# Redesigning a minibinder against a PepSY domain-containing protein

The target is a PepSY domain-containing protein from *Candidatus* Woesearchaeota archaeon.

Target sequence: MLEFKQALSKLHASETFRDYQKKNASSYLTNSLHINEWQINYFSPKTHLITSFIINSKIDSKIKKKTLEAKNQKFPVLNKNKIHIDVEKALSNSVNNASSNELNKSNGVTIIIIQTENSIPVWNISIPTASLKVINIKVSAESGDILEKSEKSIIETR

Starting binder, a 70-residue minibinder: QEKNLRILILIWQSGGKTKYKTFLFDEDSDEVIAAEEEGEASSVEEVIIKGMKLAATFGKNPPKIIELDL

The two are predicted to dock like this:
């Protein structure tokens, strides 16, 4: 798996991103997620749009539509210089904190989010299990500390 | 004042297909603010993954997902 800072450097070196920034000078990095590949999200306070960049062998860009509540929503800046612990270390810290039984129930899908929470960058790691539950672990990207661990059912049947 | 906005996803089976509809709702008032997307998926798991991706993109908490028995 490509490290986030490497994915971000690959994006910044691309002509696609350079052209985007020329038209969107006030935009900033707000968050990123990884399921099978990196999606890096930029927010434009001028347009209230999120532009998502997919990091693969080429850089694809997609413009997400503005929500009706976009100007009331807060999209914090994600400051890459505060990220001292990248994704592989964050995952390693998560595994060392998780039980063997929890790891054995994973079907290989891991959802990894990097975003600012309470003014610090946080790795939010979510592992869906076969029992329709999600194991969630939050790791400080500044220190590598485990900030939170939970398991929640996310589906209700009516 | 700030609203506690969250993604709501309704899932149901119809014609042997998994169908879904995605909403933005205010968790405090339990009121739907907008309808975002509807479609079909091959499984409930696919809908969960799509919903988590959408919520993360817009800086929201994980979606509330309700499977309807229709």
């Amino acid at each position: 798996m490509l490290e986030f800072k490497q994915a971000l450097s690959k994006l910044h070196a691309s002509e696609t991103f350079r052209d985007y920034q020329k038209k969107n000078a006030s935009s900033y990095l707000t968050n990123s997620l990884h399921i099978n590949e990196w999606q890096i999200n930029y927010f434009s306070p001028k347009t209230h749009l999120i532009t998502s960049f997919i990091i693969n062998s080429k850089i694809d860009s997609k413009i997400k539509k503005k929500t009706l509540e976009a100007k009331n929503q807060k999209f914090p800046v994600l400051n890459k210089n505060k990220i001292h612990i990248d994704v592989e270390k964050a995952l390693s810290n998560s595994v060392n904190n998780a039980s063997s039984n929890e790891l054995n129930k994973s079907n290989g899908v891991t959802i990894i989010i990097i975003q600012t929470e309470n003014s610090i960058p946080v790795w939010n790691i979510s592992i869906p299990t076969a029992s329709l539950k999600v194991i969630n672990i939050k790791v400080s990207a500044e220190s590598g500390d485990i900030l939170e661990k939970s398991e929640k059912s996310i589906i209700e049947t009516r | 004042q700030e609203k506690n906005l969250r993604i709501l996803i309704l899932i149901w089976q119809s014609g042997g297909k998994t169908k879904y509809k995605t909403f933005l709702f205010d968790e405090d008032s339990d009121e739907v603010i907008a309808a975002e997307e509807e479609g079909e998926a091959s499984s409930v798991e696919e809908v969960i993954i799509k919903g988590m991706k959408l919520a993360a993109t817009f800086g929201k908490n994980p979606p509330k997902i309700i499977e309807l028995d229709l």

Everything below, structures and outcomes alike, was computed; no binding was measured in an assay.

## 1. G59->D and D69->E

This round joined two swaps in binder loops, G59->D and D69->E. Together they were predicted to destabilize the complex, so the starting design stayed the parent. In the parent, G59 only skimmed the target's N31, F75 and Q115, while D69 paired backbone to backbone with the target's R158. The model could not place the double variant confidently, so its new contacts can't be read. Glutamate keeps aspartate's charge and is only slightly longer, so the contacts don't explain the loss or say which swap caused it.

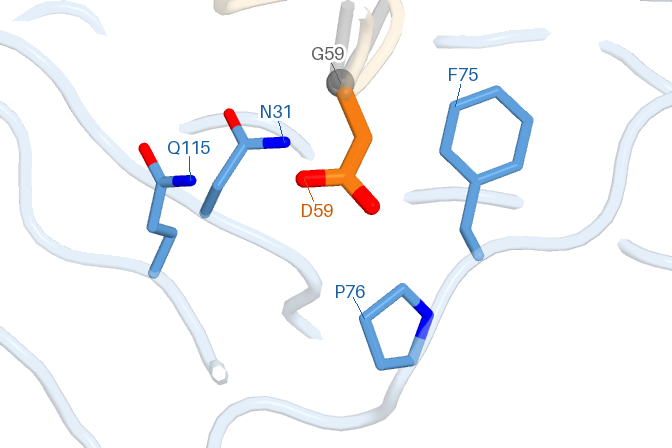
Close-up of G59->D, with the old side chain in gray, the new one in orange and the target's N31, F75, P76 and Q115 in blue. Each close-up shows one of several predicted models, with close polar atoms joined by dashes; the discussion ignores those that don't recur across predictions.

## 2. E36->L and L68->M

E36->L on strand 3 was paired with L68->M on strand 4. The pair was predicted to be neutral, and the parent was kept. Residue 36 had no steady target contact before or after. Binder residue 68 grazed the target's R158 as leucine and did the same as methionine. One small shift appeared on the helix, where packing on the target's I50 passed from F58 to T57. Leucine and methionine are both greasy and similar in size, which probably explains why so little changed at 68.

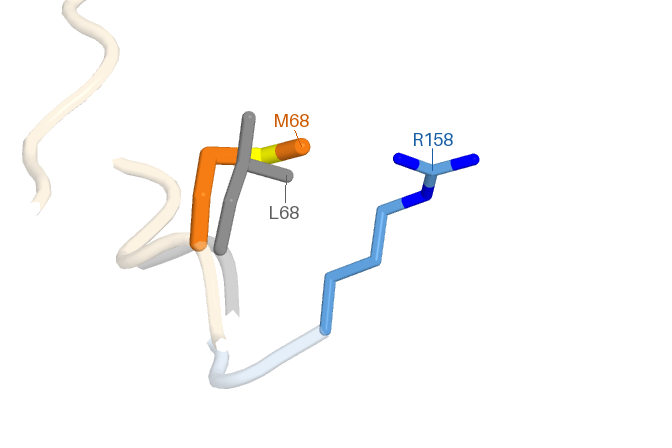
Close-up of L68->M beside the target's R158.

## 3. E36->Y and E67->H

Here E36->Y on strand 3 came with E67->H on strand 4. The modelled interface neither improved nor deteriorated noticeably, and the parent stood. Y36 did find something to touch, packing on the target's L68. H67 kept the backbone pairing with the target's E156 and R158 that E67 had made. That pairing runs through the main chain, which likely explains why a new side chain was tolerated there. A56 also gained packing on L33, and F58 on Q73, without a visible benefit.

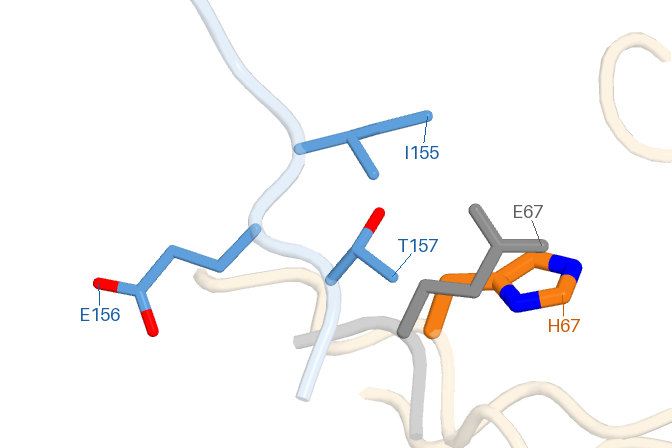
Close-up of E67->H, with the target's I155, E156 and T157.

## 4. E2->R, I48->V, M52->A and D69->N

Four swaps arrived together: E2->R near the start of the chain, I48->V and M52->A on the helix, and D69->N in the loop after strand 4. The set was expected to hurt binding, and the parent was unchanged. In the parent, I48 packed on the target's I154 and I155, M52 packed on I111, E2 lay near K74, and D69 paired with R158. No reliable placement came back for the variant. Both helix swaps trimmed greasy side chains facing greasy target residues, a plausible cause, but the four cannot be separated.

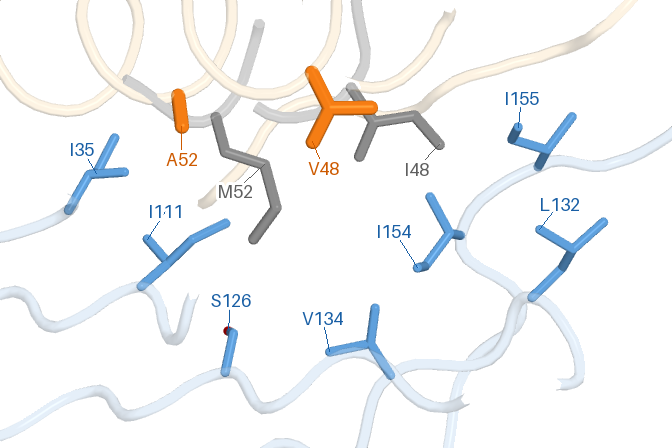
Close-up of M52->A and I48->V, with the target's I35, I111, S126, L132, V134, I154 and I155.

## 5. Y20->F and A56->P

Y20->F on strand 2 was joined by A56->P on the helix. This pair was predicted to be strongly deleterious, and the parent held. Y20 had no steady target contact. A56, by contrast, packed on the target's I113 while its backbone hydrogen-bonded to N31. The model lost confidence in the docked arrangement altogether. Proline tends to disrupt helices, so A56->P is the likelier culprit, although the swaps were not tested apart.

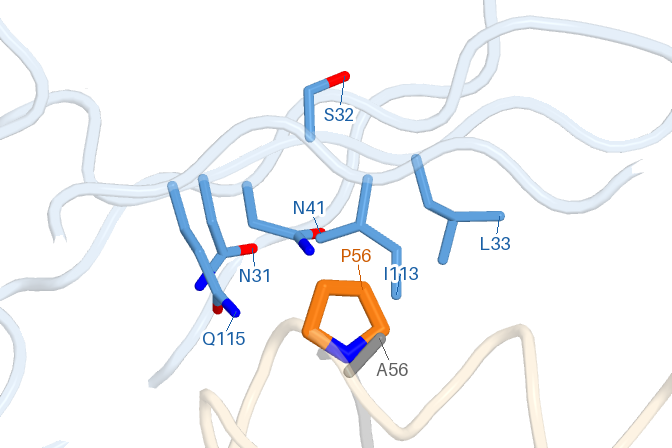
Close-up of A56->P, with the target's N31, S32, L33, N41, I113 and Q115.

## 6. E45->Q, F58->Y, G59->A and D69->S

This round combined E45->Q and F58->Y on the helix with G59->A and D69->S in loops. The modelled interface deteriorated, and the parent carried on. F58 had packed on the target's I50, and D69 had paired with R158; E45 and G59 made only passing contact, with V109 and with N31, F75 and Q115. The variant had no trustworthy pose. Tyrosine adds a polar hydroxyl to a ring that sat against greasy I50, which may have cost something, but any of the four could be responsible.

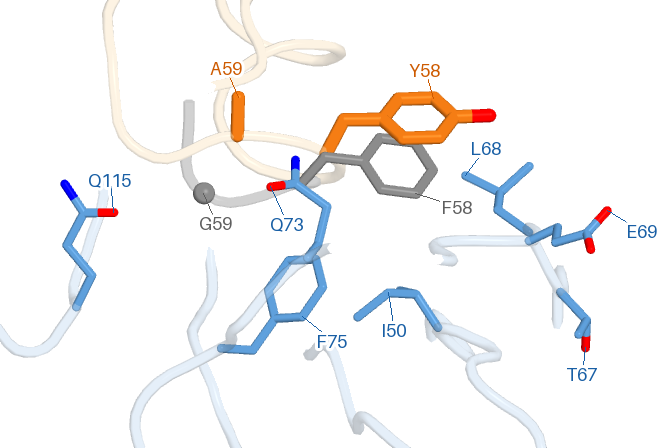
Close-up of F58->Y and G59->A, with the target's I50, T67, L68, E69, Q73, F75 and Q115.

## 7. A34->I, I48->L, K53->H and E67->L

A34->I on strand 3, I48->L and K53->H on the helix, and E67->L on strand 4 were made at once. The combination was predicted to destabilize the complex and was not carried forward. A34 had no steady contact, I48 packed on the target's I154 and I155, K53 packed on I35, and E67 paired through its backbone with E156 and R158. None of these could be followed into the variant, whose placement was uncertain. Histidine is shorter than lysine and usually uncharged, one possible weakness among four changes.

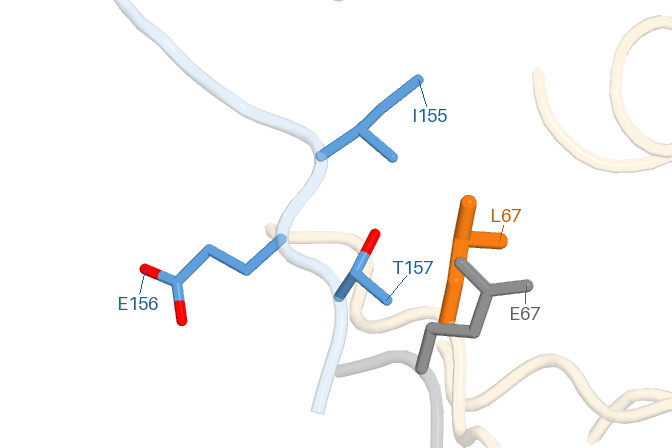
Close-up of E67->L, with the target's I155, E156 and T157.

## 8. I9->V

A single swap, I9->V, sat on strand 1, away from the target. It was predicted to be beneficial and became the new parent. Residue 9 touched nothing on the target before or after. On the helix, T57 took up packing on the target's I50 as F58 moved from I50 to Q73. Valine is slightly smaller than isoleucine, so the effect may come through the binder's own packing, but the contacts don't settle it.

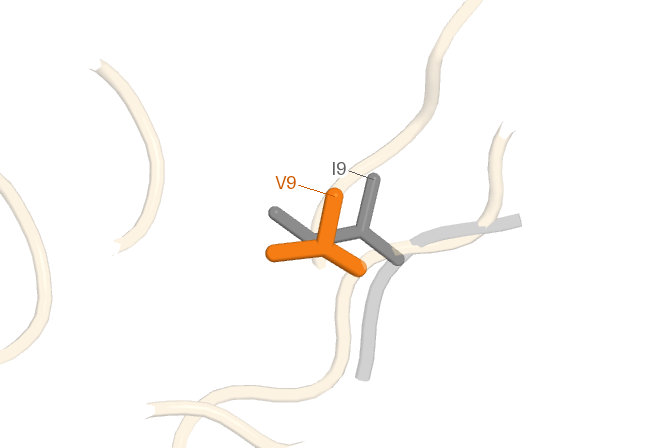
Close-up of I9->V, where no target residue is close enough to be drawn.

## 9. E2->G and A56->L

E2->G near the start of the chain accompanied A56->L on the helix. The pair was expected to hurt badly, so the I9->V design remained the parent. E2 had packed on the target's K74, an acid beside a base, and A56 still held N31 through its backbone and packed on I113. The variant could not be docked with confidence. Leucine is much bulkier than alanine and may not fit so close to the target, though losing E2 could also have contributed.

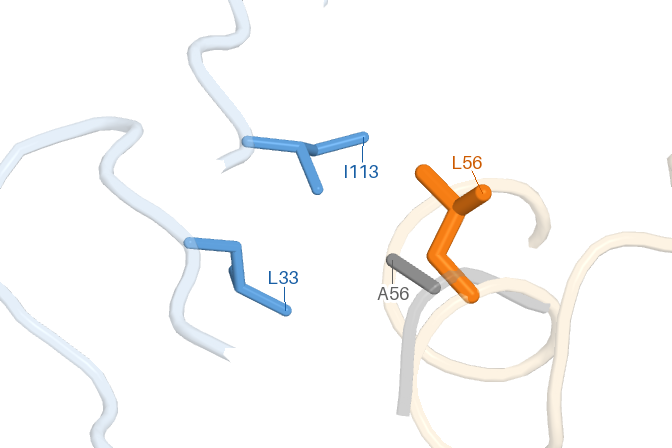
Close-up of A56->L, with the target's L33 and I113.

## 10. E45->L, I65->N, I66->D and E67->N

E45->L on the helix came with three neighbors on strand 4: I65->N, I66->D and E67->N. Together they were predicted to be severely deleterious, and the parent stayed put. I65 had packed on the target's I154 and I155, I66 on R158, and E67 on I155, while 65 and 67 also paired with the target's backbone. No dependable pose survived. Putting polar groups where I65 met two isoleucines is a likely problem, but the round doesn't isolate it.

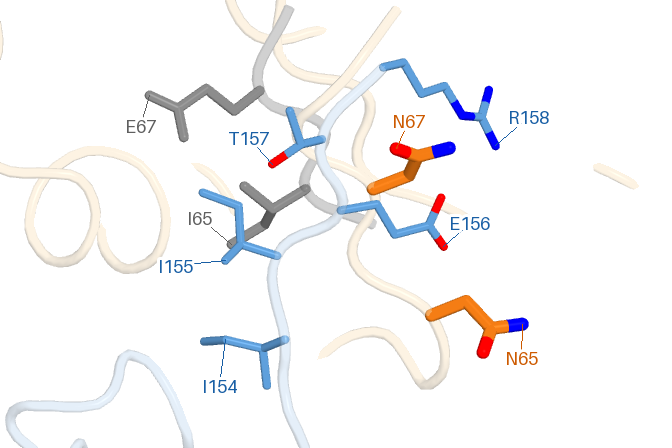
Close-up of I65->N and E67->N, laid onto the earlier design's pose, with the target's I154, I155, E156, T157 and R158.

## 11. K53->Q, T57->L, G59->L and I66->A

The swaps were K53->Q and T57->L on the helix, G59->L in the loop and I66->A on strand 4. The modelled interface deteriorated sharply, leaving the parent in place. K53 had packed on the target's L33 and I35, and I66 on R158. T57 had done several jobs: a hydrogen bond to Q39, a backbone bond to N31 and packing on I50. The variant's placement was unreliable. Leucine cannot make a side-chain hydrogen bond to Q39, one probable loss among several.

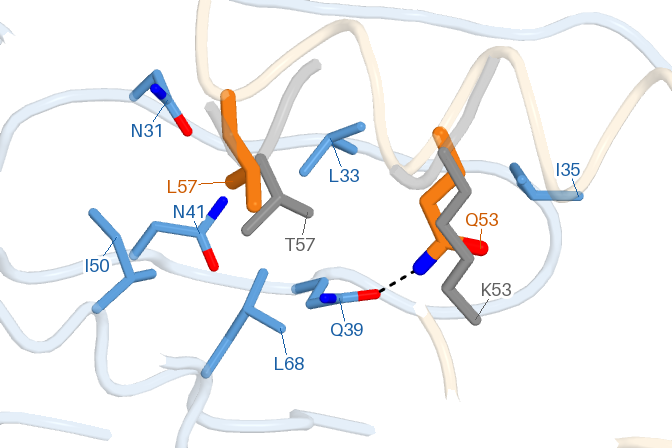
Close-up of T57->L and K53->Q, with the target's N31, L33, I35, Q39, N41, I50 and L68.

## 12. T57->I and D69->I

T57->I on the helix was combined with D69->I in the loop. The pair was predicted to destabilize the complex, and the parent was retained. This time the pose held, so the contacts could be compared. I57 kept its backbone bond to the target's N31 and its packing on I50 but lost the hydrogen bond to Q39. I69 kept its backbone pairing with R158 and added packing on T157. The missing Q39 bond is a reasonable explanation, since isoleucine has no polar group to replace it, but D69->I may have mattered too.

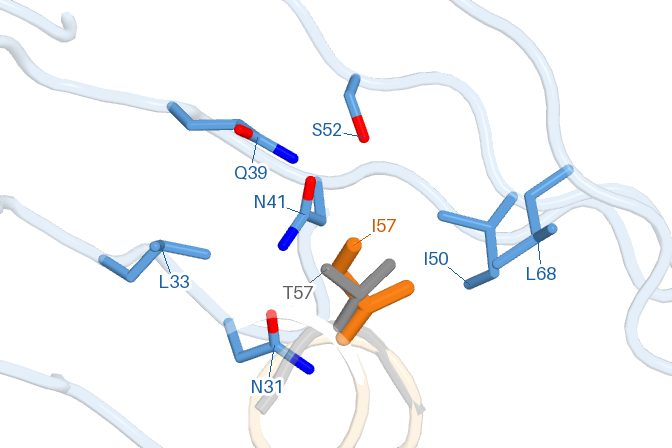
Close-up of T57->I, with the target's N31, L33, Q39, N41, I50, S52 and L68.

## 13. I49->T, L54->E, K60->E and I65->E

I49->T and L54->E on the helix joined K60->E in the loop and I65->E on strand 4. The set was expected to hurt badly, and the parent was unchanged. I49 had packed on the target's I35, L54 had grazed L68, K60 had hydrogen-bonded to Q73, and I65 had packed on I154 and I155. The model found no convincing pose. Charge on a greasy contact surface is the likely trouble, with no way to rank the four.

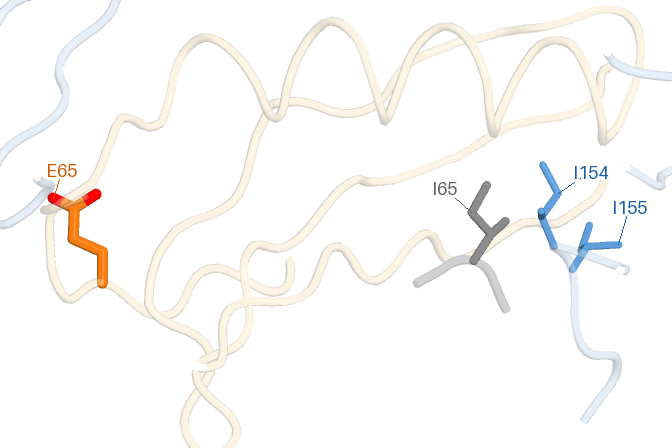
Close-up of I65->E, laid onto the earlier design's pose, with the target's I154 and I155.

## 14. K53->L

K53->L, on the helix, was made alone. It was predicted to be deleterious, and the parent was kept. L53 still packed on the target's L33 and I35, just as lysine had, while E67 lost its packing on I155. With the greasy contacts intact, the loss of lysine's positive charge is the likeliest reason.

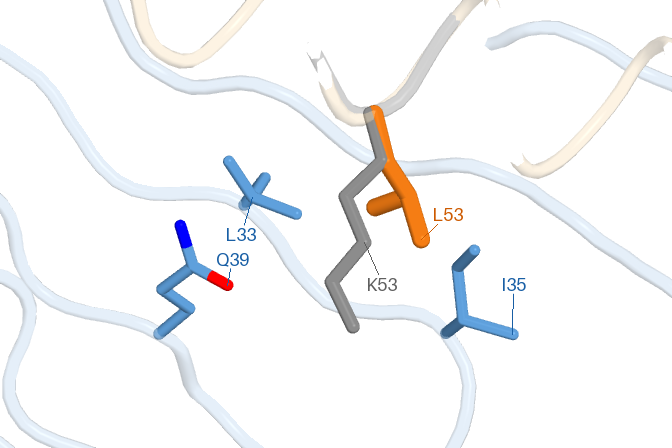
Close-up of K53->L, with the target's L33, I35 and Q39.

## 15. K50->E and K53->R

Two helix swaps came together, K50->E and K53->R. The modelled interface improved, and the double variant became the parent. R53 kept the packing on the target's L33 and I35 and gained a hydrogen bond to Q39. E50, like K50, had no steady contact. Elsewhere, E45 gained a hydrogen bond to N107 and I66 packed on E156, while F58 let go of Q73. Arginine keeps the positive charge and offers more hydrogen-bonding groups, which may explain the gain, though K50->E could share in it.

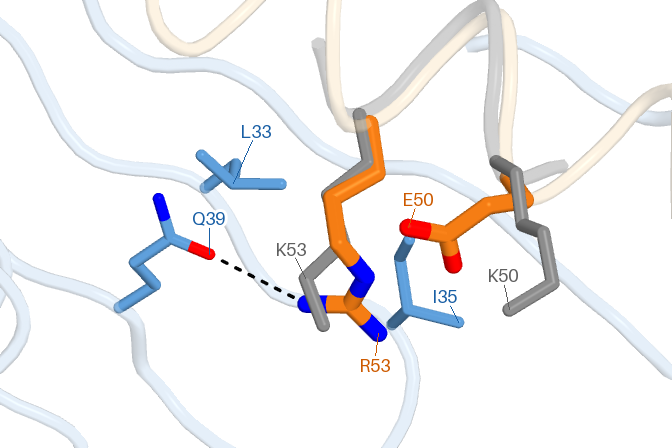
Close-up of K53->R and K50->E, with the target's L33, I35 and Q39.

## 16. A34->Y, E36->I, F58->M and E67->L

A34->Y and E36->I on strand 3 were made with F58->M on the helix and E67->L on strand 4. The group was predicted to stabilize the complex and was carried forward as the parent. Y34 and I36 now brushed the target's E69 and A70, and L68, respectively. M58 kept F58's packing on L68 and A70 but gave up a backbone bond to Q73. L67 kept both its packing on I155 and its backbone pairing. Extra greasy surface near the target probably helped, but the credit can't be divided.

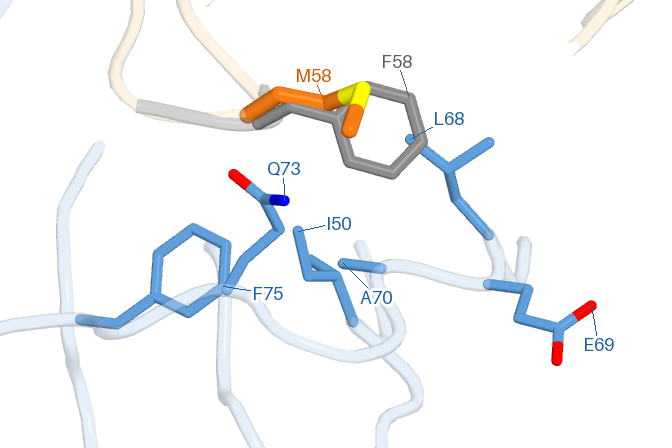
Close-up of F58->M, with the target's I50, L68, E69, A70, Q73 and F75.

## 17. R6->K and G59->D

R6->K on strand 1 was paired with G59->D, a loop swap seen before in other company. The pair was predicted to be beneficial and became the parent. Residue 6 touched no target residue either way. D59 now packed on the target's F75, where glycine had only brushed it, and P62 and P63 both gained packing on I154. A side chain reaches farther than glycine's lone hydrogen, a plausible source of the gain, though R6->K was not separated from it.

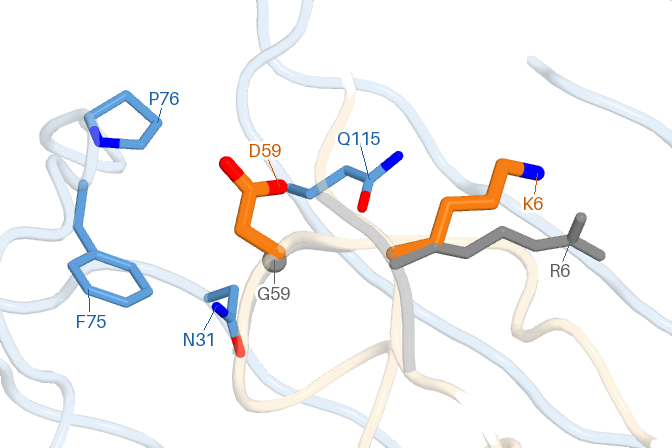
Close-up of G59->D and R6->K, with the target's N31, F75, P76 and Q115.

## 18. S29->T

S29->T, a lone swap in a loop, was predicted to be neutral, so the parent stood. Neither serine nor threonine made a steady target contact. The two are chemically alike, which fits the lack of change.

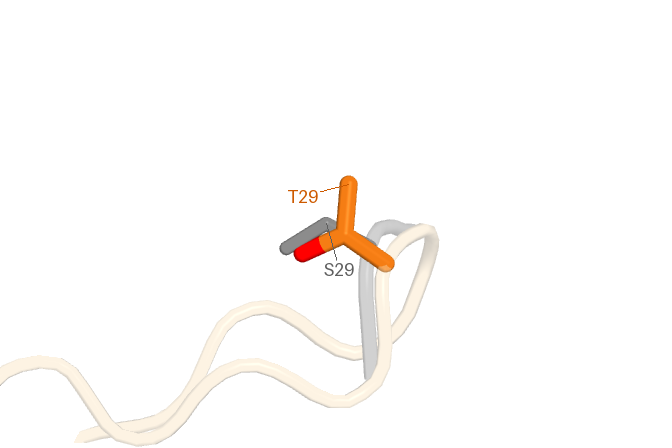
Close-up of S29->T, where no target residue is close enough to be drawn.

## The final design

The best design overall was the parent from round 17, with I9->V, K50->E, K53->R, A34->Y, E36->I, F58->M, E67->L, R6->K and G59->D. Its binding was predicted to be far better than the starting design's.

Final binder: QEKNLKILVLIWQSGGKTKYKTFLFDEDSDEVIYAIEEGEASSVEEVIIEGMRLAATMDKNPPKIILLDL

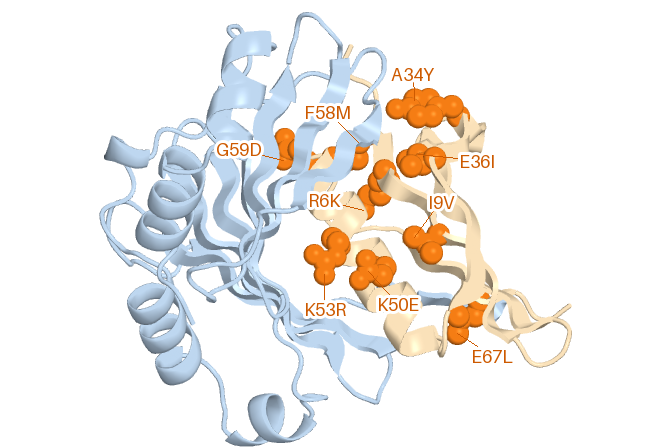
The whole final complex, with the target in pale blue, the binder in pale orange and the side chains that differ from the start as orange spheres.

## What this target wants from a binder

The predictions favor a helix with a greasy face and a few well-placed polar groups. I48, I49 and M52 lay against the target's I35, V109, I111, V134, I154 and I155; shortening them or making them polar appeared only in losing combinations. Position 56 seems to want a small residue, since both proline and leucine came with large predicted losses. T57 is best left as threonine, which both packs on I50 and bonds to Q39.

Position 53 gives the clearest lesson: it wants length and positive charge. Leucine alone was predicted to hurt, and arginine came with a gain. At 58, methionine sat well against L68 and A70 in a winning set.

Strand 4 pairs with target residues 154 to 158 through its backbone. The predictions favor keeping I65 and I66 greasy. Position 67 is more forgiving: histidine was neutral and leucine won in one set but lost in another. D69 is safest unchanged, as every replacement came in a losing combination.

At the edges, tyrosine at 34 ended up hydrogen-bonding to the backbone of the target's E69 and K71, and aspartate at 59 met F75. Aspartate at 59 also appeared in a losing pair, so its value may depend on its partners. Above all, the predictions warn against putting acidic or other polar side chains opposite the target's isoleucines.